# Nanobody swaps against an adenylate kinase

The target was adenylate kinase from Candidatus Magasanikbacteria bacterium, possibly a single domain of it: MKDIVILLGVPGSGKGTQAQNLINKFGYCHISTGNLLRELEKKQHLTELEKAELEKMHNGMLVSDEFIYTLVFDAILACVNQKGKVILDGAIRTLEQAKRYHDFFVTNNIVEHISAVELHIPDTVIEERLRIRIESGEGRDDDKDPEAIKHRILLQGNTALAPIVDFYKQKGLLQSVDGTQSIGSVFTLLCDAIR

The starting nanobody, numbered sequentially along its chain, was: QVKLQQSGGGLVQPGGSLRLSCAASESISSFYAMGWYRQAPGNQRELVATIFIGGIIVYADSVKGRFTISRDNAKNTVYLQMNNLEPGDTAVYYCNLYALGYIDKDLDYWGQGTQVTVSS

Predicted structure:
Amino acid sequence: MKDIVILLGVPGSGKGTQAQNLINKFGYCHISTGNLLRELEKKQHLTELEKAELEKMHNGMLVSDEFIYTLVFDAILACVNQKGKVILDGAIRTLEQAKRYHDFFVTNNIVEHISAVELHIPDTVIEERLRIRIESGEGRDDDKDPEAIKHRILLQGNTALAPIVDFYKQKGLLQSVDGTQSIGSVFTLLCDAIR
Amino acid sequence: QVKLQQSGGGLVQPGGSLRLSCAASESISSFYAMGWYRQAPGNQRELVATIFIGGIIVYADSVKGRFTISRDNAKNTVYLQMNNLEPGDTAVYYCNLYALGYIDKDLDYWGQGTQVTVSS
Repeated sequence: MKDIVILLGVPGSGKGTQAQNLINKFGYCHISTGNLLRELEKKQHLTELEKAELEKMHNGMLVSDEFIYTLVFDAILACVNQKGKVILDGAIRTLEQAKRYHDFFVTNNIVEHISAVELHIPDTVIEERLRIRIESGEGRDDDKDPEAIKHRILLQGNTALAPIVDFYKQKGLLQSVDGTQSIGSVFTLLCDAIR
Repeated sequence: QVKLQQSGGGLVQPGGSLRLSCAASESISSFYAMGWYRQAPGNQRELVATIFIGGIIVYADSVKGRFTISRDNAKNTVYLQMNNLEPGDTAVYYCNLYALGYIDKDLDYWGQGTQVTVSS
């Protein structure tokens, strides 16, 4: 299994489910920006920078990208230095982030241990899966308006993901997995892709 | 909280032009996507144009070739240049700035709305 898995997927691709399956079977360190920020909020002795960035977040303001990179890079190194395997989930959401993380991997001589895996579904499948979640009462609050679904597909769908996918494809690091299959079948394909 | 101030709407003759502006209280260089939506009475709000942080631009088919979205990062402003306006362009126009969230949900910021009326 690859030591570093960059998990890419649009809403409705099952990315979270598959990340959890990899953690359960192979013991990957799950590195997500949300979890790192939640753990930071629990810390008793925050630096002045940490306090300021958390305050911005609580006031609905943007947290700086450089602060996020510091948190994530430290978490990656902590896992790798203990011979652990890493899943990056939700940390790379723009082309600029993909480039910045790649520079980090090159600088730390770990690029040979990376696989980027796209759990691919068509936009029509995104819309169908998000609608089903809303009808079941499990959808996000901001997805309840029908135009909110179209807005989310625009912002987070395949058009938005394409530059990141293309970046990893050009680097020879990309594996694409058919995310339309059952959870078990997708997991089998995912494991084969990161072998 | 990021605040958006819209300007530039109004009444215009068919074939005329307007430019809408949306000024943000915070740097727009960090927003993932910036765009314009419109809503006519009795209709759902629809996409007009979006520009992504990486430079990709998406237009609604109904406005392609007539409307141009742009941004000025130094002024923290997003623009919509609307040319060759038609009565069907009459709507309230909303700017949207979208940032990727890190806990629980993404951050959507909407302007107050600007009326554009194209006289028939």

All structures and outcomes here came from computational prediction, and no affinity was measured.

## Round 1: Ala99 to Pro, Tyr102 to Ser

Swapping Ala99 to Pro and Tyr102 to Ser, both in the nanobody's CDR3, was predicted to diminish binding sharply. Ala99 had rested against the target's Leu62. Tyr102 had lain across the target's Thr33, Leu37 and Ile68, with a backbone-to-backbone hydrogen bond to Gly34.

The variant could not be placed reliably, so its contacts were unknown. Proline restricts the backbone and serine offers little packing surface, but this round could not separate those effects. The starting design remained the template, the running best on which each round was built.

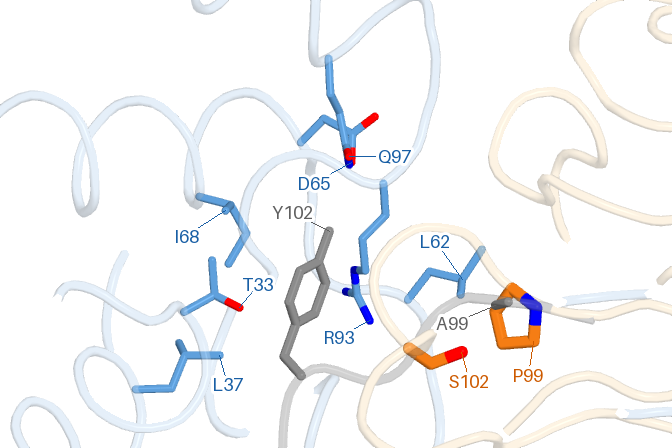
Ala99 to Pro and Tyr102 to Ser laid onto the earlier pose near the target's Leu62, Thr33, Leu37 and Ile68, with old side chains gray, new ones orange and target residues blue. Throughout, dashed lines are the polar contacts of just the one model drawn; the text goes by what most predictions agree on, which may be fewer bonds.

## Round 2: Phe52 to Tyr, Leu100 to Asn

Phe52 to Tyr in CDR2, together with Leu100 to Asn in CDR3, came out behind in the prediction. Phe52 had covered the target's helical Leu154 and Leu155, while Leu100 had leaned on its Arg93. Both swaps put polar groups where nonpolar side chains had packed, which may have been costly, though the pose was too uncertain to tell. Neither was kept.

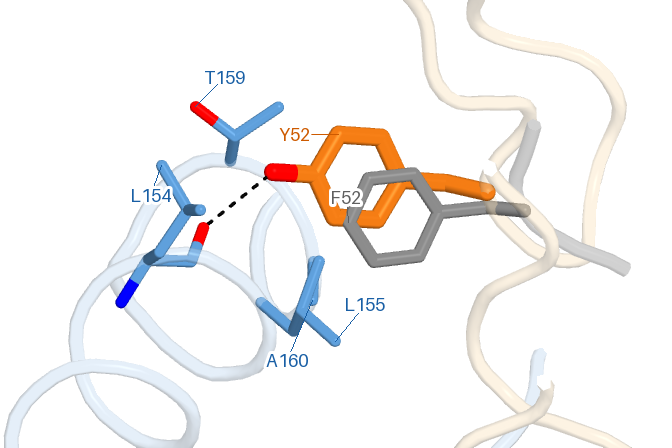
Phe52 to Tyr beside the target's Leu154, Leu155, Thr159 and Ala160.

## Round 3: Phe52 to Ala, Tyr98 to Val

Combining Phe52 to Ala with Tyr98 to Val in CDR3 left the variant far behind in the prediction. Both rings had touched the target's Leu155, and Tyr98 had also hydrogen-bonded to its Gln156. No dependable pose emerged. The smaller side chains probably left this hydrophobic patch poorly covered, and the pair was dropped.

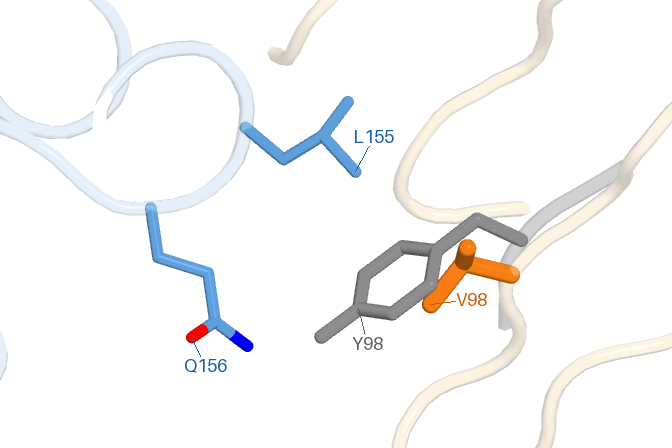
Tyr98 to Val near the target's Leu155 and Gln156.

## Round 4: Tyr98 to Gln

On its own, Tyr98 to Gln was predicted to diminish binding greatly, and the template stayed as it was. Glutamine can form hydrogen bonds, but it lacks the broad ring that tyrosine had set against the target's Leu155. The complex was not modelled with confidence, but the result suggested that a polar group alone was insufficient here.

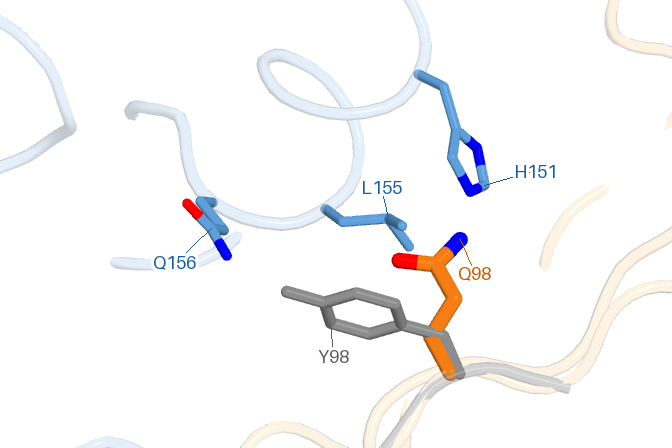
Tyr98 to Gln laid onto the earlier pose, with the target's His151, Leu155 and Gln156.

## Round 5: Tyr98 to Met

Tyr98 to Met came out well behind in the prediction and was discarded. Again there was no trustworthy pose. Methionine is hydrophobic but flexible, and is a poor substitute for a hydroxyl bonding to the target's Gln156. Taken with the valine and glutamine variants, this implied that the site favored tyrosine's combination of a rigid ring and a polar tip.

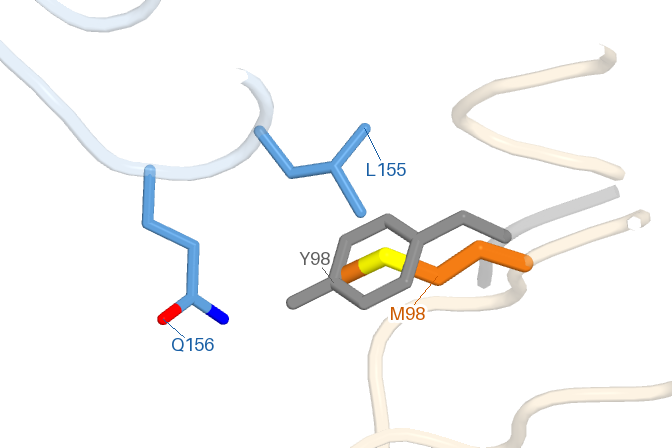
Tyr98 to Met next to the target's Leu155 and Gln156.

## Round 6: Ile103 to Gln, Lys105 to Glu

Two CDR3 swaps, Ile103 to Gln and Lys105 to Glu, left predicted binding essentially unchanged. Ile103 had packed against the target's Leu37, Arg38 and Met57, of which glutamine retained only Arg38. Residue 105 merely grazed the target's Arg140 with either charge.

The binder's Tyr102 gained packing and a hydrogen bond to the backbone of the target's Val63. Meanwhile, its Gly101 lost a backbone hydrogen bond to the target's Arg93, and its Asp106 lost a salt bridge to Arg140. Gains and losses may have balanced, and the swaps were not carried forward.

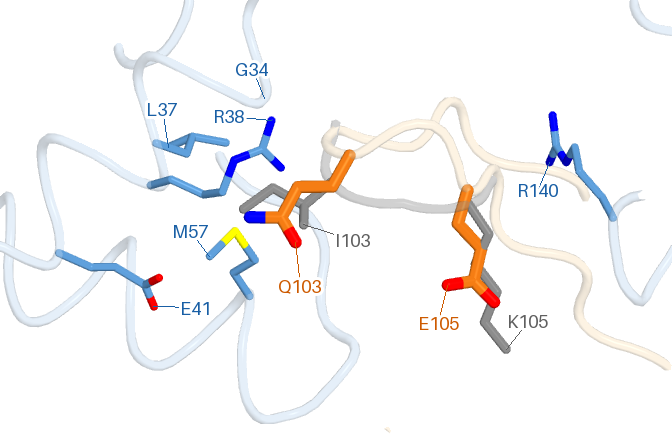
Ile103 to Gln and Lys105 to Glu among the target's Leu37, Arg38, Met57 and Arg140.

## Round 7: Glu26 to Met, Tyr102 to Ser

Glu26 to Met in CDR1, paired with Tyr102 to Ser, was predicted to boost binding. Glu26 had only brushed the target's Met61, and methionine made no consistent contact. Ser102 traded tyrosine's packing and backbone hydrogen bond for faint contact with the target's Thr33, Gly34, Leu37 and Val63. The binder's Phe31, Gly101 and Asp106 also lost interactions with the target's Leu62, Arg93 and Arg140, respectively.

These losses did not explain the gain, and neither swap could be credited alone. Serine was evidently tolerated at 102, however, which pointed to proline as the likelier problem in round 1. This variant became the template.

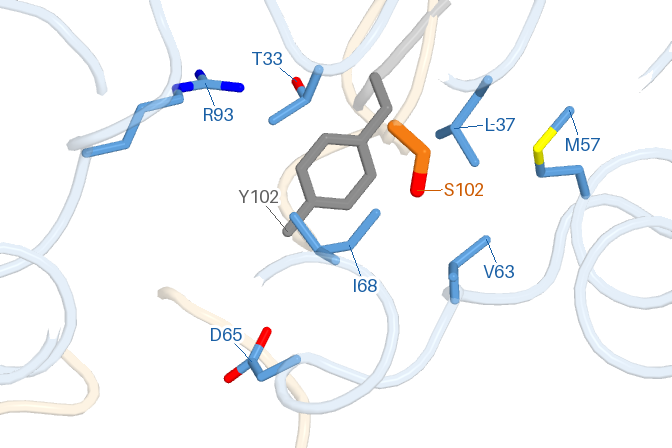
Tyr102 to Ser near the target's Thr33, Leu37, Val63 and Ile68.

## Round 8: Tyr32 to Gly, Asp104 to Thr

A steep drop in predicted binding followed Tyr32 to Gly in CDR1 and Asp104 to Thr in CDR3. Tyr32 had sat against the target's Thr94, and Asp104 had formed a salt bridge with its Arg38. The variant lacked both the ring and the charge, and its placement was unreliable. Either loss could have been responsible, and both swaps were set aside.

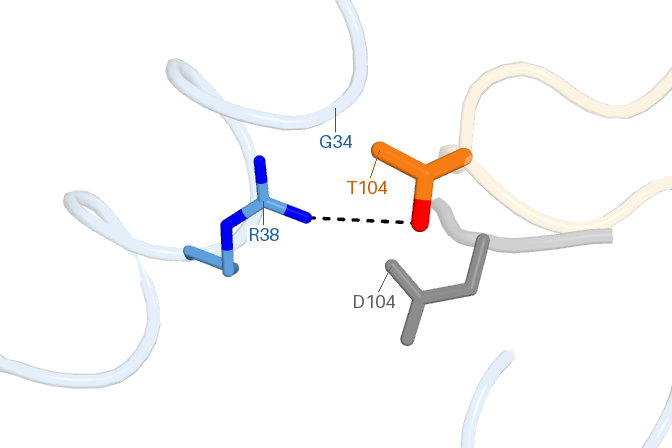
Asp104 to Thr beside the target's Gly34 and Arg38.

## Round 9: Leu100 to Ile, Asp108 to Lys

With Leu100 to Ile and Asp108 to Lys, both in CDR3, the design fell far behind the template in the prediction. Leu100 had packed on the target's Arg93, and Asp108 had hydrogen-bonded to its His151. Isoleucine branches closer to the backbone, while lysine replaces a short acid with a long, positive side chain. The charge reversal was the more drastic change, but the pairing and an uncertain pose left the cause open. The template was retained.

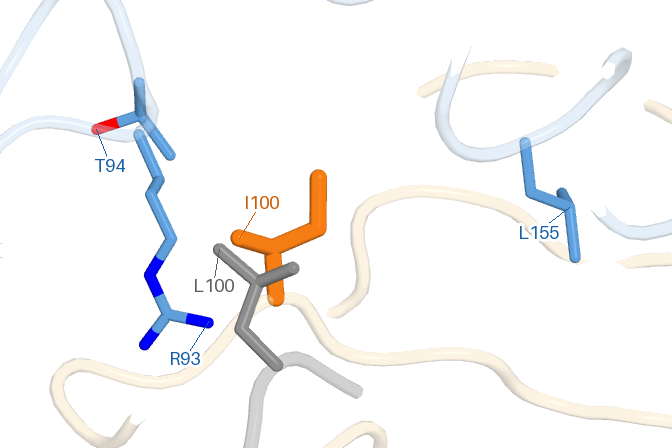
Leu100 to Ile near the target's Arg93, Thr94 and Leu155.

## Round 10: Ser30 to Phe

Ser30 to Phe in CDR1 was predicted to diminish binding and was not adopted. Serine had scarcely reached the target's loop residue Leu62, whereas phenylalanine packed against it. The binder's Gly101 also regained its hydrogen bond to the target's Arg93. The contacts therefore did not account for the decline, and showed that added contact need not improve a prediction.

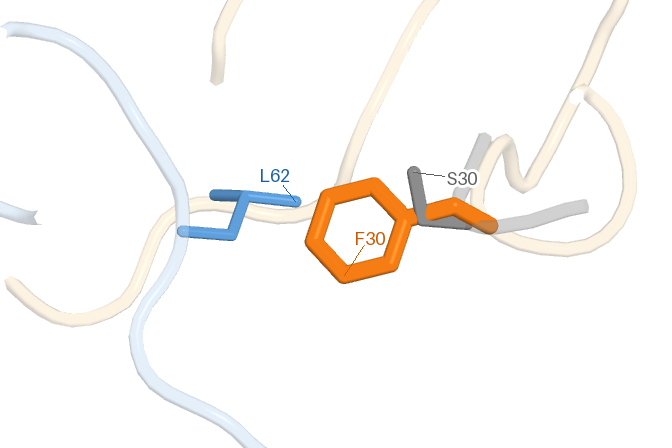
Ser30 to Phe beside the target's Leu62.

## Round 11: Ile103 to Glu

Ile103 to Glu came out about level with the template in the prediction. Glutamate gave up isoleucine's packing on the target's Leu37, Arg38 and Met57. It hydrogen-bonded instead to the target's Ser32, close to the like charge of Asp89.

The binder's Ser102 settled against the target's Thr33, and its Asp104 switched salt-bridge partners from Arg38 to Arg140. As in round 6, this end of CDR3 seemed able to rearrange around a polar residue without net benefit. Isoleucine stayed.

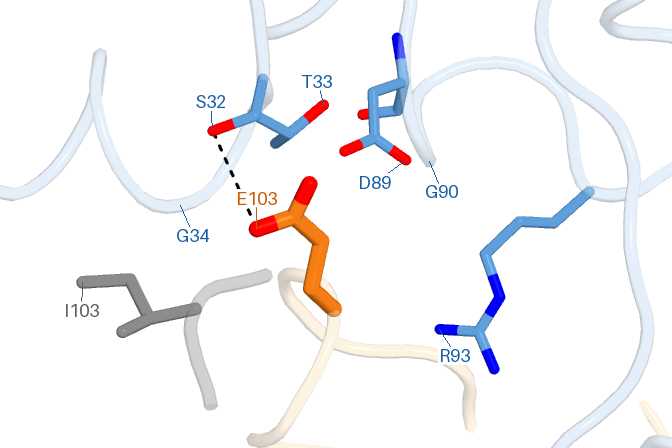
Ile103 to Glu, with the old binder laid onto the new pose, near the target's Ser32, Thr33, Asp89 and Arg93.

## Round 12: Tyr32 to Phe

The swap of Tyr32 to Phe was predicted to boost binding substantially. The ring kept its contact with the target's Thr94 and now also reached Ala160. The binder's Phe52 extended its packing to the target's Thr159 and Ala160, and its Ser102 packed on Val63.

Only a hydroxyl had been removed. Burying such a group costs its interactions with water, so its removal may have let the two phenylalanines sit more snugly against the target's helical surface. Phe32 joined the template.

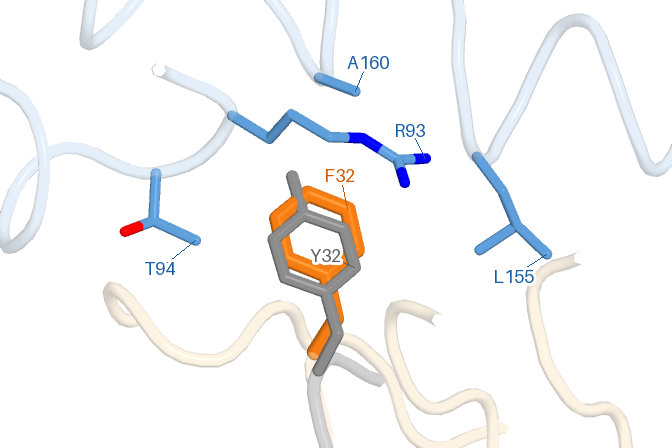
Tyr32 to Phe among the target's Arg93, Thr94, Leu155 and Ala160.

## Round 13: Asp104 to Phe

In the prediction, Asp104 to Phe came out behind. The ring packed against the target's Arg38, where aspartate had made a salt bridge. An aromatic face can interact well with arginine, but here it apparently did not repay the lost charge pairing. Aspartate was kept.

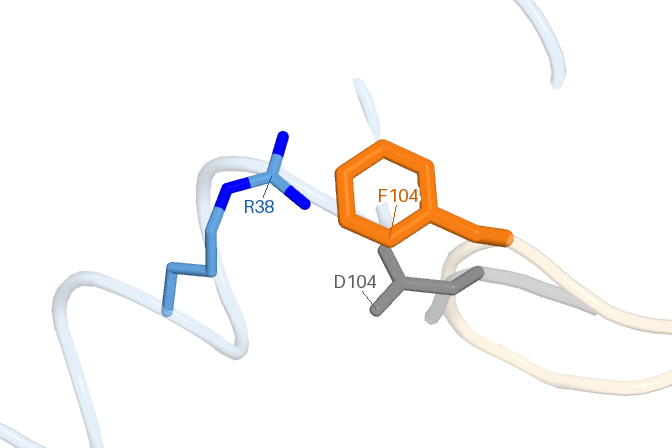
Asp104 to Phe against the target's Arg38.

## Round 14: Gly54 to Ser

Gly54 to Ser in CDR2 came out ahead in the prediction. Glycine had made no lasting contact, while serine packed against the target's Pro163, which the binder's Ile56 also touched. The small side chain plausibly filled a gap and may have steadied the loop. It was carried into the template.

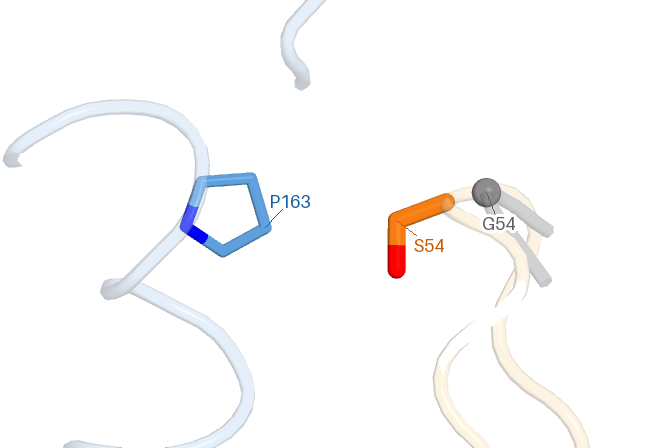
Gly54 to Ser next to the target's Pro163.

## Round 15: Phe32 to Tyr

Swapping Phe32 to Tyr was predicted to diminish binding by a wide margin. Tyrosine still packed on the target's Thr94 and Ala160, and added a hydrogen bond to the Ala160 backbone. However, the binder's Phe52 lost contact with the target's Thr159.

This mirrored round 12 and suggested that the new bond did not offset the cost of accommodating the hydroxyl. Phe32 remained.

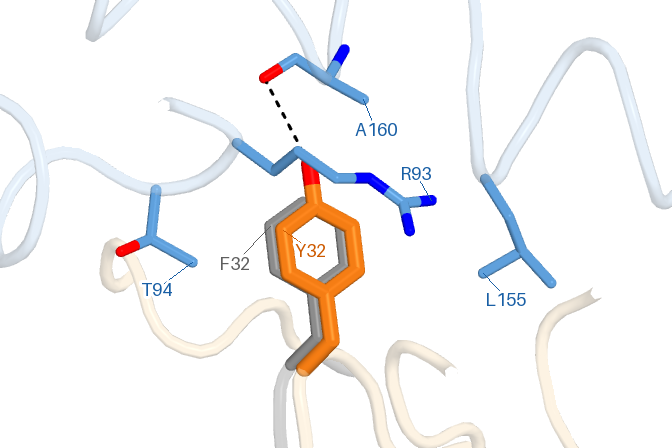
Phe32 to Tyr among the target's Arg93, Thr94, Leu155 and Ala160.

## The final design

The best design, from round 14, carried Glu26 to Met, Tyr32 to Phe, Gly54 to Ser and Tyr102 to Ser. It came out far ahead of the start in the prediction, with a confidently modelled interface.

Its sequence was: QVKLQQSGGGLVQPGGSLRLSCAASMSISSFFAMGWYRQAPGNQRELVATIFISGIIVYADSVKGRFTISRDNAKNTVYLQMNNLEPGDTAVYYCNLYALGSIDKDLDYWGQGTQVTVSS

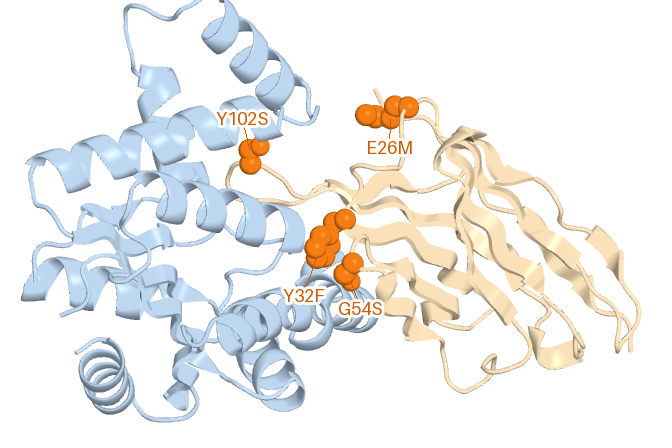
The final complex, with the target pale blue, the binder pale orange and side chains that differ from the start shown as orange spheres.

## What this target wants from a binder

The predictions favored close, largely nonpolar packing along the target's helical surface from Leu154 to Pro163. The clearest preferences were for the binder's Phe32, without a hydroxyl, against the target's Thr94 and Ala160, and for its Tyr98, with a ring on Leu155 and a hydrogen bond to Gln156. A small serine at 54 helped at the target's Pro163. The binder's Phe52 spanned this surface, though it was only changed in paired swaps.

Acidic CDR3 residues supplied polar contacts: Asp104 with the target's Arg38, Asp106 with Arg93 and Gln156, and Asp108 with His151. Of these, only Asp104 was tested alone. The framework contributed too, with the binder's Tyr37 and Trp110 on the target's His151 and its Leu47 on Leu154. Binder positions 102 and 103 were more forgiving.

The predictions argued against tyrosine at binder position 32, glutamine or methionine at 98, and phenylalanine at 30 or 104. With less certainty, they also disfavored proline at 99 and lysine at 108.